# Mutating a minibinder against a phosphotyrosine phosphatase domain

The target is a phosphotyrosine protein phosphatase I domain-containing protein: MLPYRSILFVCDANTCRSPMAEAMLKKMLAGFEEKAKEVKVCSAGIGSQARDNSAITFDVRFLLKADGIDVEDLRSKDLKRHKELLEEADLVLTMSQEQKRRVHLLPEADGKGIFTLKEFVGEAGDIADPFGRGDAAYIQCRDEIKMCLEKLIPRLLPNTSQ

The starting minibinder has 91 residues: MKKKKNEEALKELNKEIDKIIKALEKGDEIEVQIALNELYEVLEKKFSSKTAAKVVFKYAKRIERNVKNPKIVKKIVKKLRKYIKFLKEEE

Predicted complex (target, then binder):
């Protein structure tokens, strides 16, 4: 039995950090055997201006395409309107401590394992919003998420050979 | 005829630019981000001129980089709107 079968990544708008984490983890899991296909991965936004069906940030689509990951059809979801994502999740991983606090305000969060991605994998700090900080900030964000996801994989698939 | 497709794309670009200005007036950077994402999508999917799309894209990136300074963004938007008007007349 896998320790986690449904993972929900959360950021503010669900247009940059959390969809990047979702898409990258799905790609990493696809490189494993049939058990990894049982892990459901979703993302949503918890920010006050989060909304459904917004386009993913251009820089994110560009960087992921360079890594062979196509997210053309991925659209944002507002967690406050899709609380079933939270109910179904076995593990909730936010990009920041503030997002973690906001998720805890939802009744559906009661009793759930909710962490920042970084704290779950033993790293300090938050994954900062790259918006408005230039192209290097998006690359740094992608690299930081990748490092965290590499540490996450053994927690999801604890006795899997590769 | 490509003229009709460009007119609709230019109209959509102006709509997203209007949203950017409204969002800046409210200090709402998330709304600016959302409108920029839609603007980039119009450039990628609905705009036939690669040269014009590249110019508009550069203006959009300048808006993003200056998002914390509404006075600078308003100057960039003014130049961008003049360029869009030029594109409509060049048709």
């Amino acid at each position: 039995m896998l320790p986690y079968r449904s993972i929900l990544f959360v950021c503010d708008a669900n247009t940059c950090r959390s969809p990047m984490a979702e898409a990258m983890l799905k790609k990493m899991l696809a490189g494993f055997e049939e058990k990894a296909k049982e892990v459901k991965v979703c993302s949503a936004g918890i920010g006050s201006q989060a909304r459904d069906n917004s386009a993913i940030t251009f820089d994110v689509r560009f960087l992921l395409k360079a890594d062979g990951i196509d997210v053309e059809d991925l659209r944002s979801k507002d967690l406050k309107r899709h609380k079933e994502l939270l109910e179904e999740a076995d593990l909730v991983l936010t990009m920041s401590q503030e997002q973690k606090r906001r998720v805890h305000l939802l009744p559906e969060a009661d009793g759930k394992g909710i962490f920042t991605l970084k704290e779950f994998v033993g790293e300090a700090g938050d994954i900062a919003d790259p918006f408005g900080r230039g192209d290097a900030a998006y690359i740094q964000c992608r690299d930081e998420i990748k490092m965290c996801l590499e540490k996450l994989i053994p927690r999801l698939l604890p006795n899997t050979s590769q | 005829m490509k003229k009709k497709k460009n007119e609709e794309a230019l109209k959509e670009l102006n709509k997203e630019i209007d949203k950017i200005i409204k969002a800046l007036e409210k200090g709402d950077e998330i709304e600016v981000q959302i409108a920029l994402n839609e603007l980039y999508e119009v450039l990628e999917k609905k705009f036939s001129s690669k040269t014009a799309a590249k110019v508009v894209f550069k203006y959009a990136k300048r808006i993003e980089r200056n998002v914390k300074n509404p006075k600078i963004v308003k100057k960039i938007v003014k130049k961008l709107r003049k360029y869009i008007k030029f594109l409509k007349e060049e048709e």

Binder helix 2 runs along a target loop carrying Q49, R51 and A55, and its glutamates pair with target R51, R61 and R75. Helix 3 faces the target's acidic D59 and D135, and both helices touch the rings of target F58 and F131.

All structures and outcomes here are model predictions, not experimental results. Each mutant is built on and compared with the reference, the best design so far. Mutated positions are always the binder's.

## Helix 1

E8R reverses the charge of a residue with no stable target contact. It confers improved predicted binding and enters the reference. R8 makes no lasting contact either, so the interface does not explain the gain.

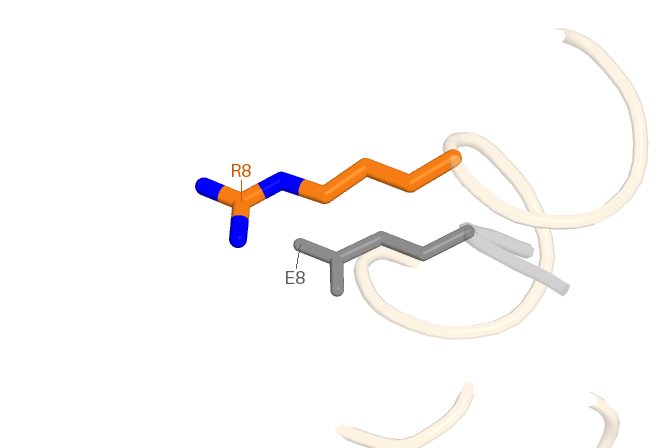
E8R, with no target residue near enough to draw; close-ups show old side chains in gray, new ones in orange and target residues in blue. These views use one predicted model apiece and draw its polar contacts as dashes; some don't hold up in repeat predictions, and the text doesn't count them.

## Around target Q49, F131 and D135

In I34Q+K61Y+E64K, the original I34 rests against target Q49 and R51, while K61 pairs with target D59 and D135. E64 sits near target D59, touching F131 and hydrogen-bonding to Y138. Predicted binding is far worse, and the mutant is dropped. It has no reliable pose; losing the lysine's salt bridges may contribute.

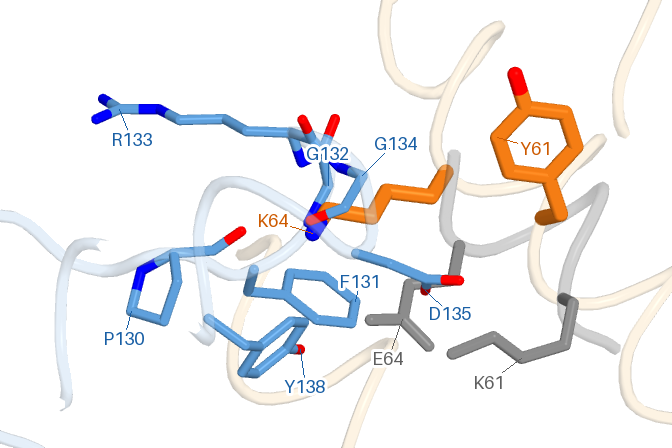
E64K and K61Y, laid onto the earlier pose near target F131, D135 and Y138.

D28S+Q33F+V67W replaces D28, hydrogen-bonded to target Q49, and two residues lying against target F131. The effect is a sharp reduction in predicted binding. The binder cannot be placed with confidence, perhaps because two large rings crowd that phenylalanine.

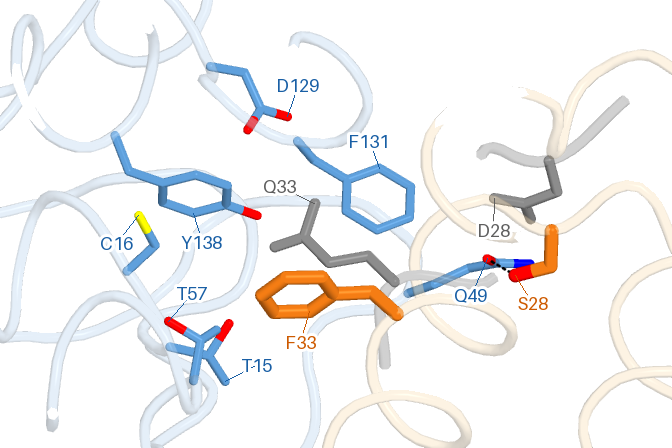
Q33F and D28S near target T15, Q49 and F131.

D28N+E29K+E64D alters three acids: D28 at target Q49, E29 grazing target F131, and E64 at target F131 and Y138. The modelled interaction is greatly weakened, with no dependable pose to show why.

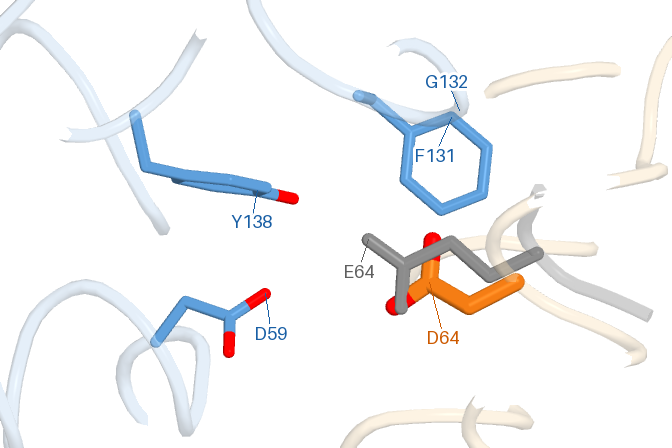
E64D among target D59, F131 and Y138.

E29I+L36F+R65G changes E29 and L36, which respectively brush and lean on target F131, and R65, now just reaching target G132. Against the reference, it confers diminished predicted binding. Both I29 and F36 contact target F131, but binder N37 and E38 lose hydrogen bonds to target T57 and the A55 backbone. The added hydrophobic contact seemingly fails to repay those losses.

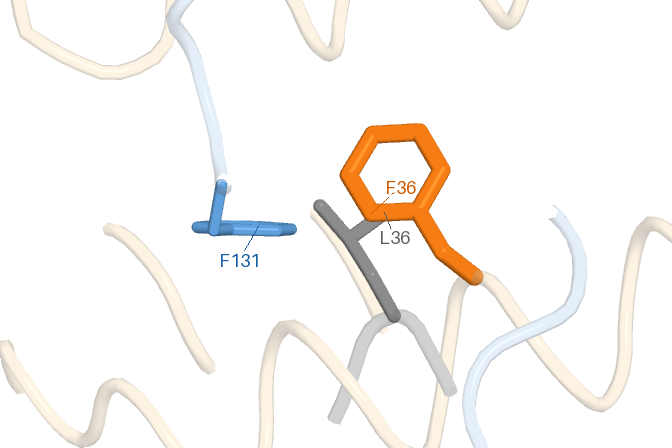
L36F beside target F131.

E29D+L36I+E64I changes three neighbours of target F131, including the glutamate bonded to target Y138. This mutant is predicted to bind far worse and is discarded. No convincing pose emerges. Isoleucine cannot make that hydrogen bond, and all three replacements are poorer helix formers, so either effect could matter.

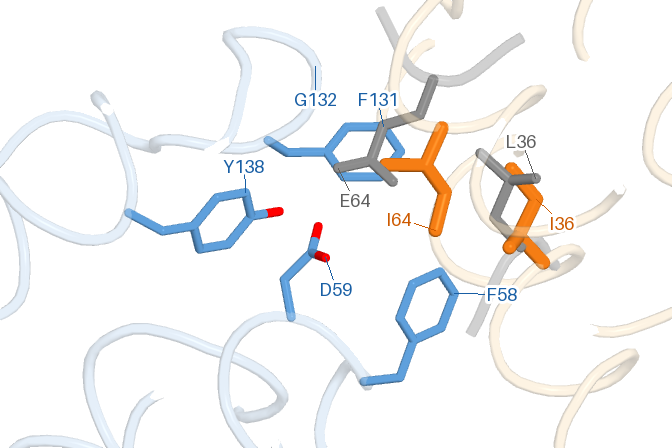
E64I and L36I near target F58, D59, F131 and Y138.

## The target helix carrying F58, R61 and F62

F57Y+E64Q+R65K changes F57, which lies on target F58, along with E64 near target D59 and R65 at the edge of target G132. Predicted binding improves greatly, and all three mutations enter the reference.

The binder shifts. Y57 touches target F58 and F62 and hydrogen-bonds to target D135, while Q64 contacts target F58 and hydrogen-bonds to D59. Binder L36 moves onto target F58, binder N37 bonds to that residue's backbone, and binder D28 and E31 release target Q49. A satisfied hydroxyl, relief of acid–acid repulsion and better burial of target F58 are all plausible contributors.

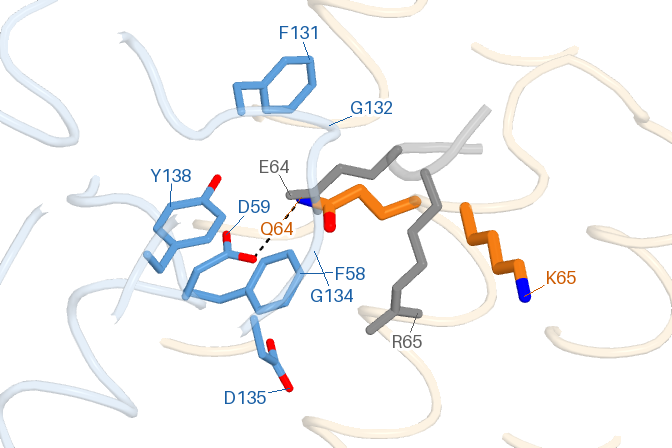
E64Q and R65K near target F58, D59, G132 and D135.

I34Y+L36M+Y57F alters I34 on target R51, L36 on target F58, and the tyrosine bonded to target D135. The computed interaction is much weaker. Y34 gains broad contact, including hydrogen bonds to the backbone of target A13 and R51, but the pose shifts, M36 moves to target F131, and F57 retains only target F58. New loop contacts apparently cannot compensate for a disturbed centre.

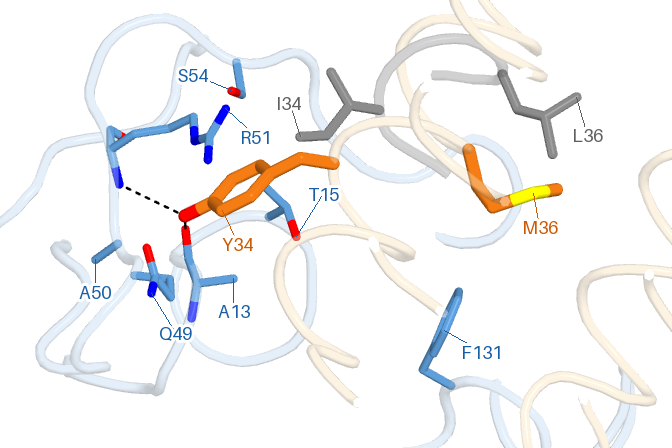
I34Y and L36M near target A13, R51, S54 and F131.

L36M+Y40F+E44Q replaces L36 on target F58, Y40 on target F58, R61 and F62, and E44, paired with target R61 and K65. It confers greatly diminished predicted binding. Conservative as the mutations look, they leave no trustworthy pose, and the cause cannot be assigned.

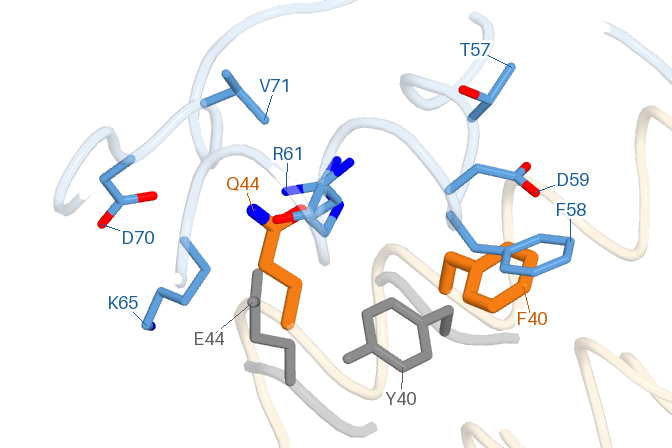
E44Q and Y40F, laid onto the earlier pose near target F58, R61 and K65.

E31L+E41N+Y57I changes E31, paired with target R51, E41, paired with target R61 and R75, and Y57 at target F58, F62 and D135. The mutant is expected to bind far worse and is set aside. Its placement is uncertain, plausibly because both helices lose polar anchors at once.

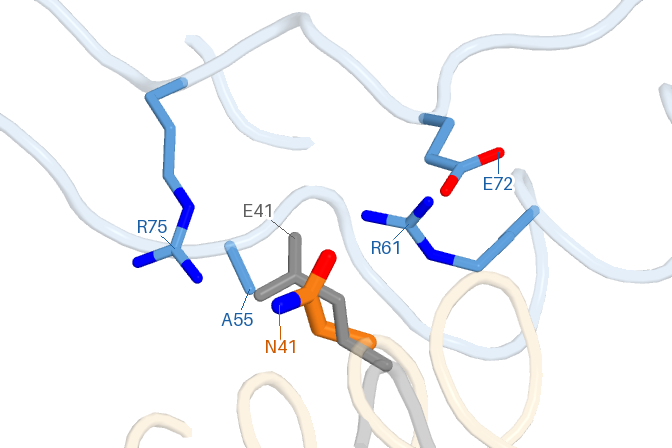
E41N, laid onto the earlier pose near target A55, R61 and R75.

A60H enlarges an alanine that sits against target F58. This reduces predicted binding severely. H60 still touches the ring, but the binder moves: L36 leaves target F58, and N37 leaves target A55 and I56. There is probably too little room for histidine in the reference pose.

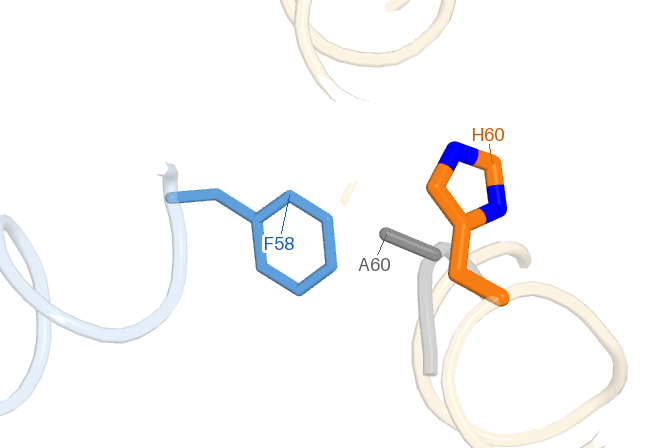
A60H beside target F58.

Y57F alone removes just the hydroxyl bonded to target D135. The modelled interaction is greatly weakened. F57 keeps target F58 but loses F62 and D135, and binder L36 slips back to target F131. The hydroxyl thus appears to hold the newer pose, and its loss may be enough to explain both earlier triple mutants that replaced Y57.

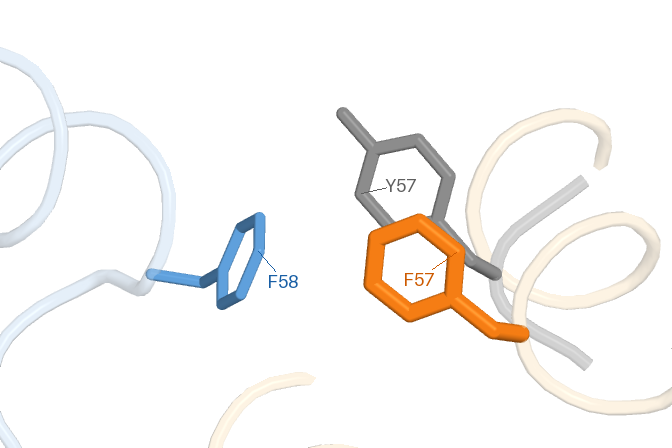
Y57F beside target F58, with the old binder laid onto the new pose.

## Along the target's arginines

I34Y alone puts a ring where isoleucine touches target R51. It confers essentially no change in predicted binding, so the reference stands. Y34 contacts target R51 and S54, and binder E38 settles against target A55. This position seems to have room for a ring without needing one.

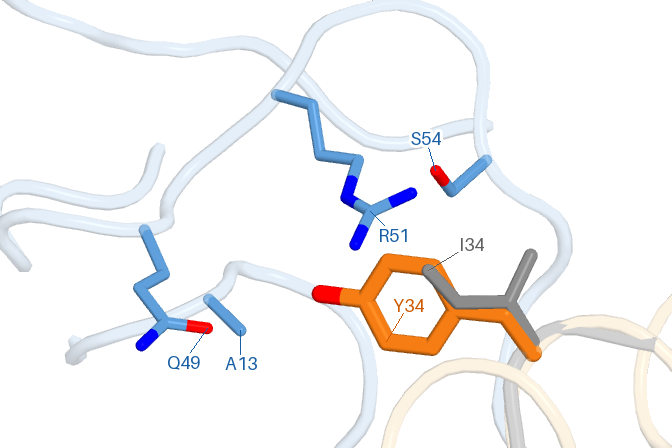
I34Y near target Q49, R51 and S54.

I34Y+E41A+K54R combines that mutation with changes to E41, salt-bridged to target R61 and R75, and K54, which lies on target F62. This one is predicted to bind better and becomes the reference. Y34 again meets target R51 and S54, while A41 and R54 make only glancing contact.

Since I34Y alone is neutral, the gain presumably needs at least one of the other mutations, though the contacts do not explain it. E41 may be dispensable because binder E38 and E44 already pair with the same arginines.

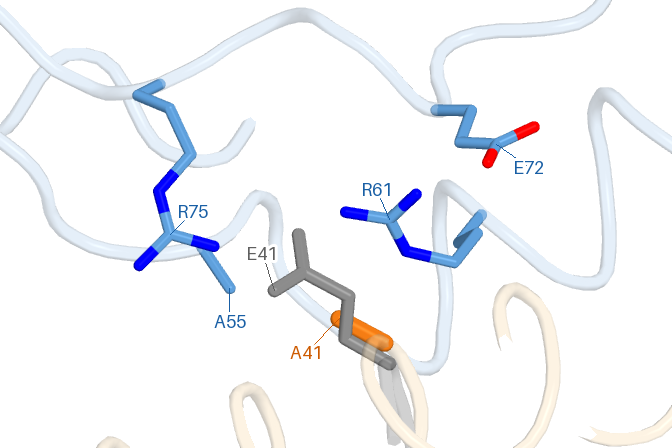
E41A near target A55, R61, E72 and R75.

E44Q neutralises a glutamate paired with target R61 but close to target D70. It does essentially nothing to predicted binding, and E44 stays. Q44 rests against target R61 and K65, while binder Q64 loses its hydrogen bond to target D59. Lost attraction and relieved repulsion may roughly cancel.

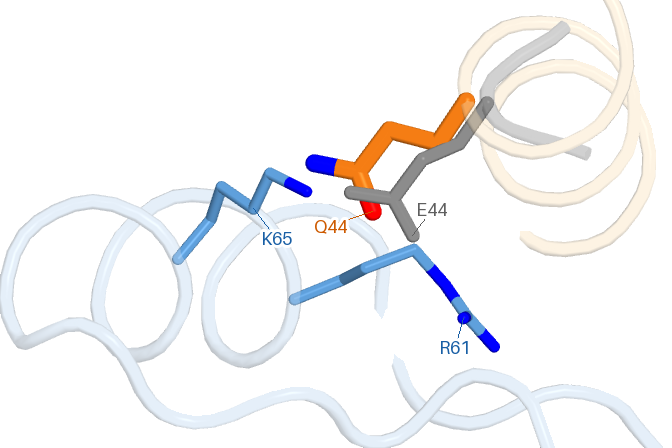
E44Q beside target R61 and K65.

Y34Q+L36F+N37L changes Y34 on target R51 and S54, L36 on target F58, and N37, which lies along target A55 to T57 and bonds to the F58 backbone. The predicted interaction is far weaker. In a shifted pose, Q34 bonds to the backbone of target A55, L37 touches target F58 and R61, and F36 has no stable partner. Binder E38 also loses target A55 and R75. Leucine's inability to replace the asparagine's hydrogen bond is one likely factor.

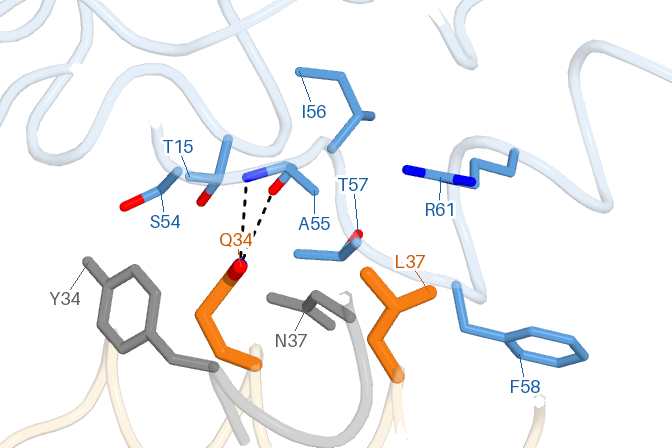
N37L and Y34Q along target S54 to F58 and R61.

E31D+E38R+K61H alters three salt-bridging residues: E31 at target R51, E38 at target R75, and K61 at target D59 and D135. It confers sharply diminished predicted binding. No reliable pose remains, but R38 would face another arginine, and the shorter D31 and mostly neutral H61 would probably pair less well.

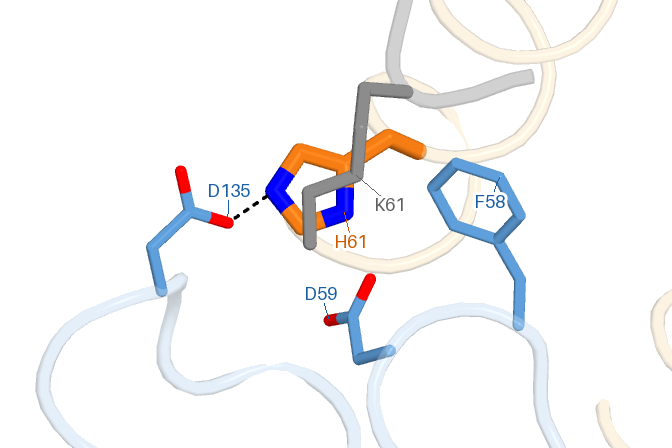
K61H near target F58, D59 and D135.

## The interface as a whole

The best design carries E8R+I34Y+E41A+K54R+F57Y+E64Q+R65K. It is predicted to bind far better than the start, with a confidently modelled interface.

Its sequence is: MKKKKNERALKELNKEIDKIIKALEKGDEIEVQYALNELYAVLEKKFSSKTAARVVYKYAKRIQKNVKNPKIVKKIVKKLRKYIKFLKEEE

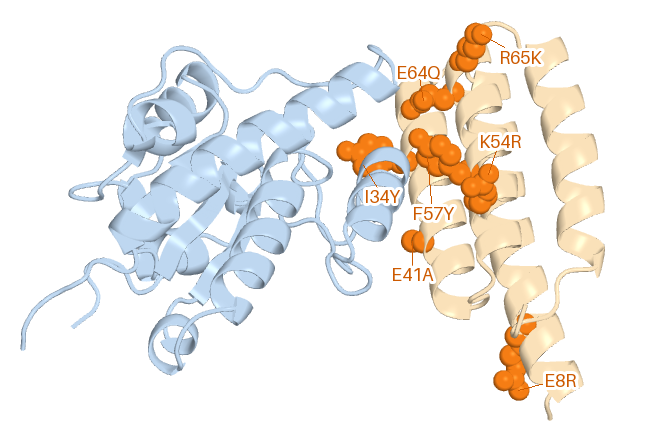
The final complex, with the target pale blue, the binder pale orange and side chains that differ from the start as orange spheres.

The predictions favor a binder that surrounds target F58, here with L36, Y40, Y57, A60, K61 and Q64. The firmest evidence comes from single mutations: position 57 wants tyrosine, whose hydroxyl reaches target D135, and position 60 prefers a small alanine to histidine.

The polar preferences are less certain, because they come from combined mutations. The models favor asparagine at 37 for the target backbone, lysine at 61 for target D59 and D135, a neutral amide at 64, and glutamates at 31 and 38 for target R51 and R75. Position 34 accepts isoleucine or tyrosine, 44 accepts glutamate or glutamine, and 41 can be alanine.

The changes to avoid, by these predictions, are removing the hydroxyl at 57, adding bulk at 60, and trading the hydrogen bonds and salt bridges of 37, 38 and 61 for extra contact elsewhere.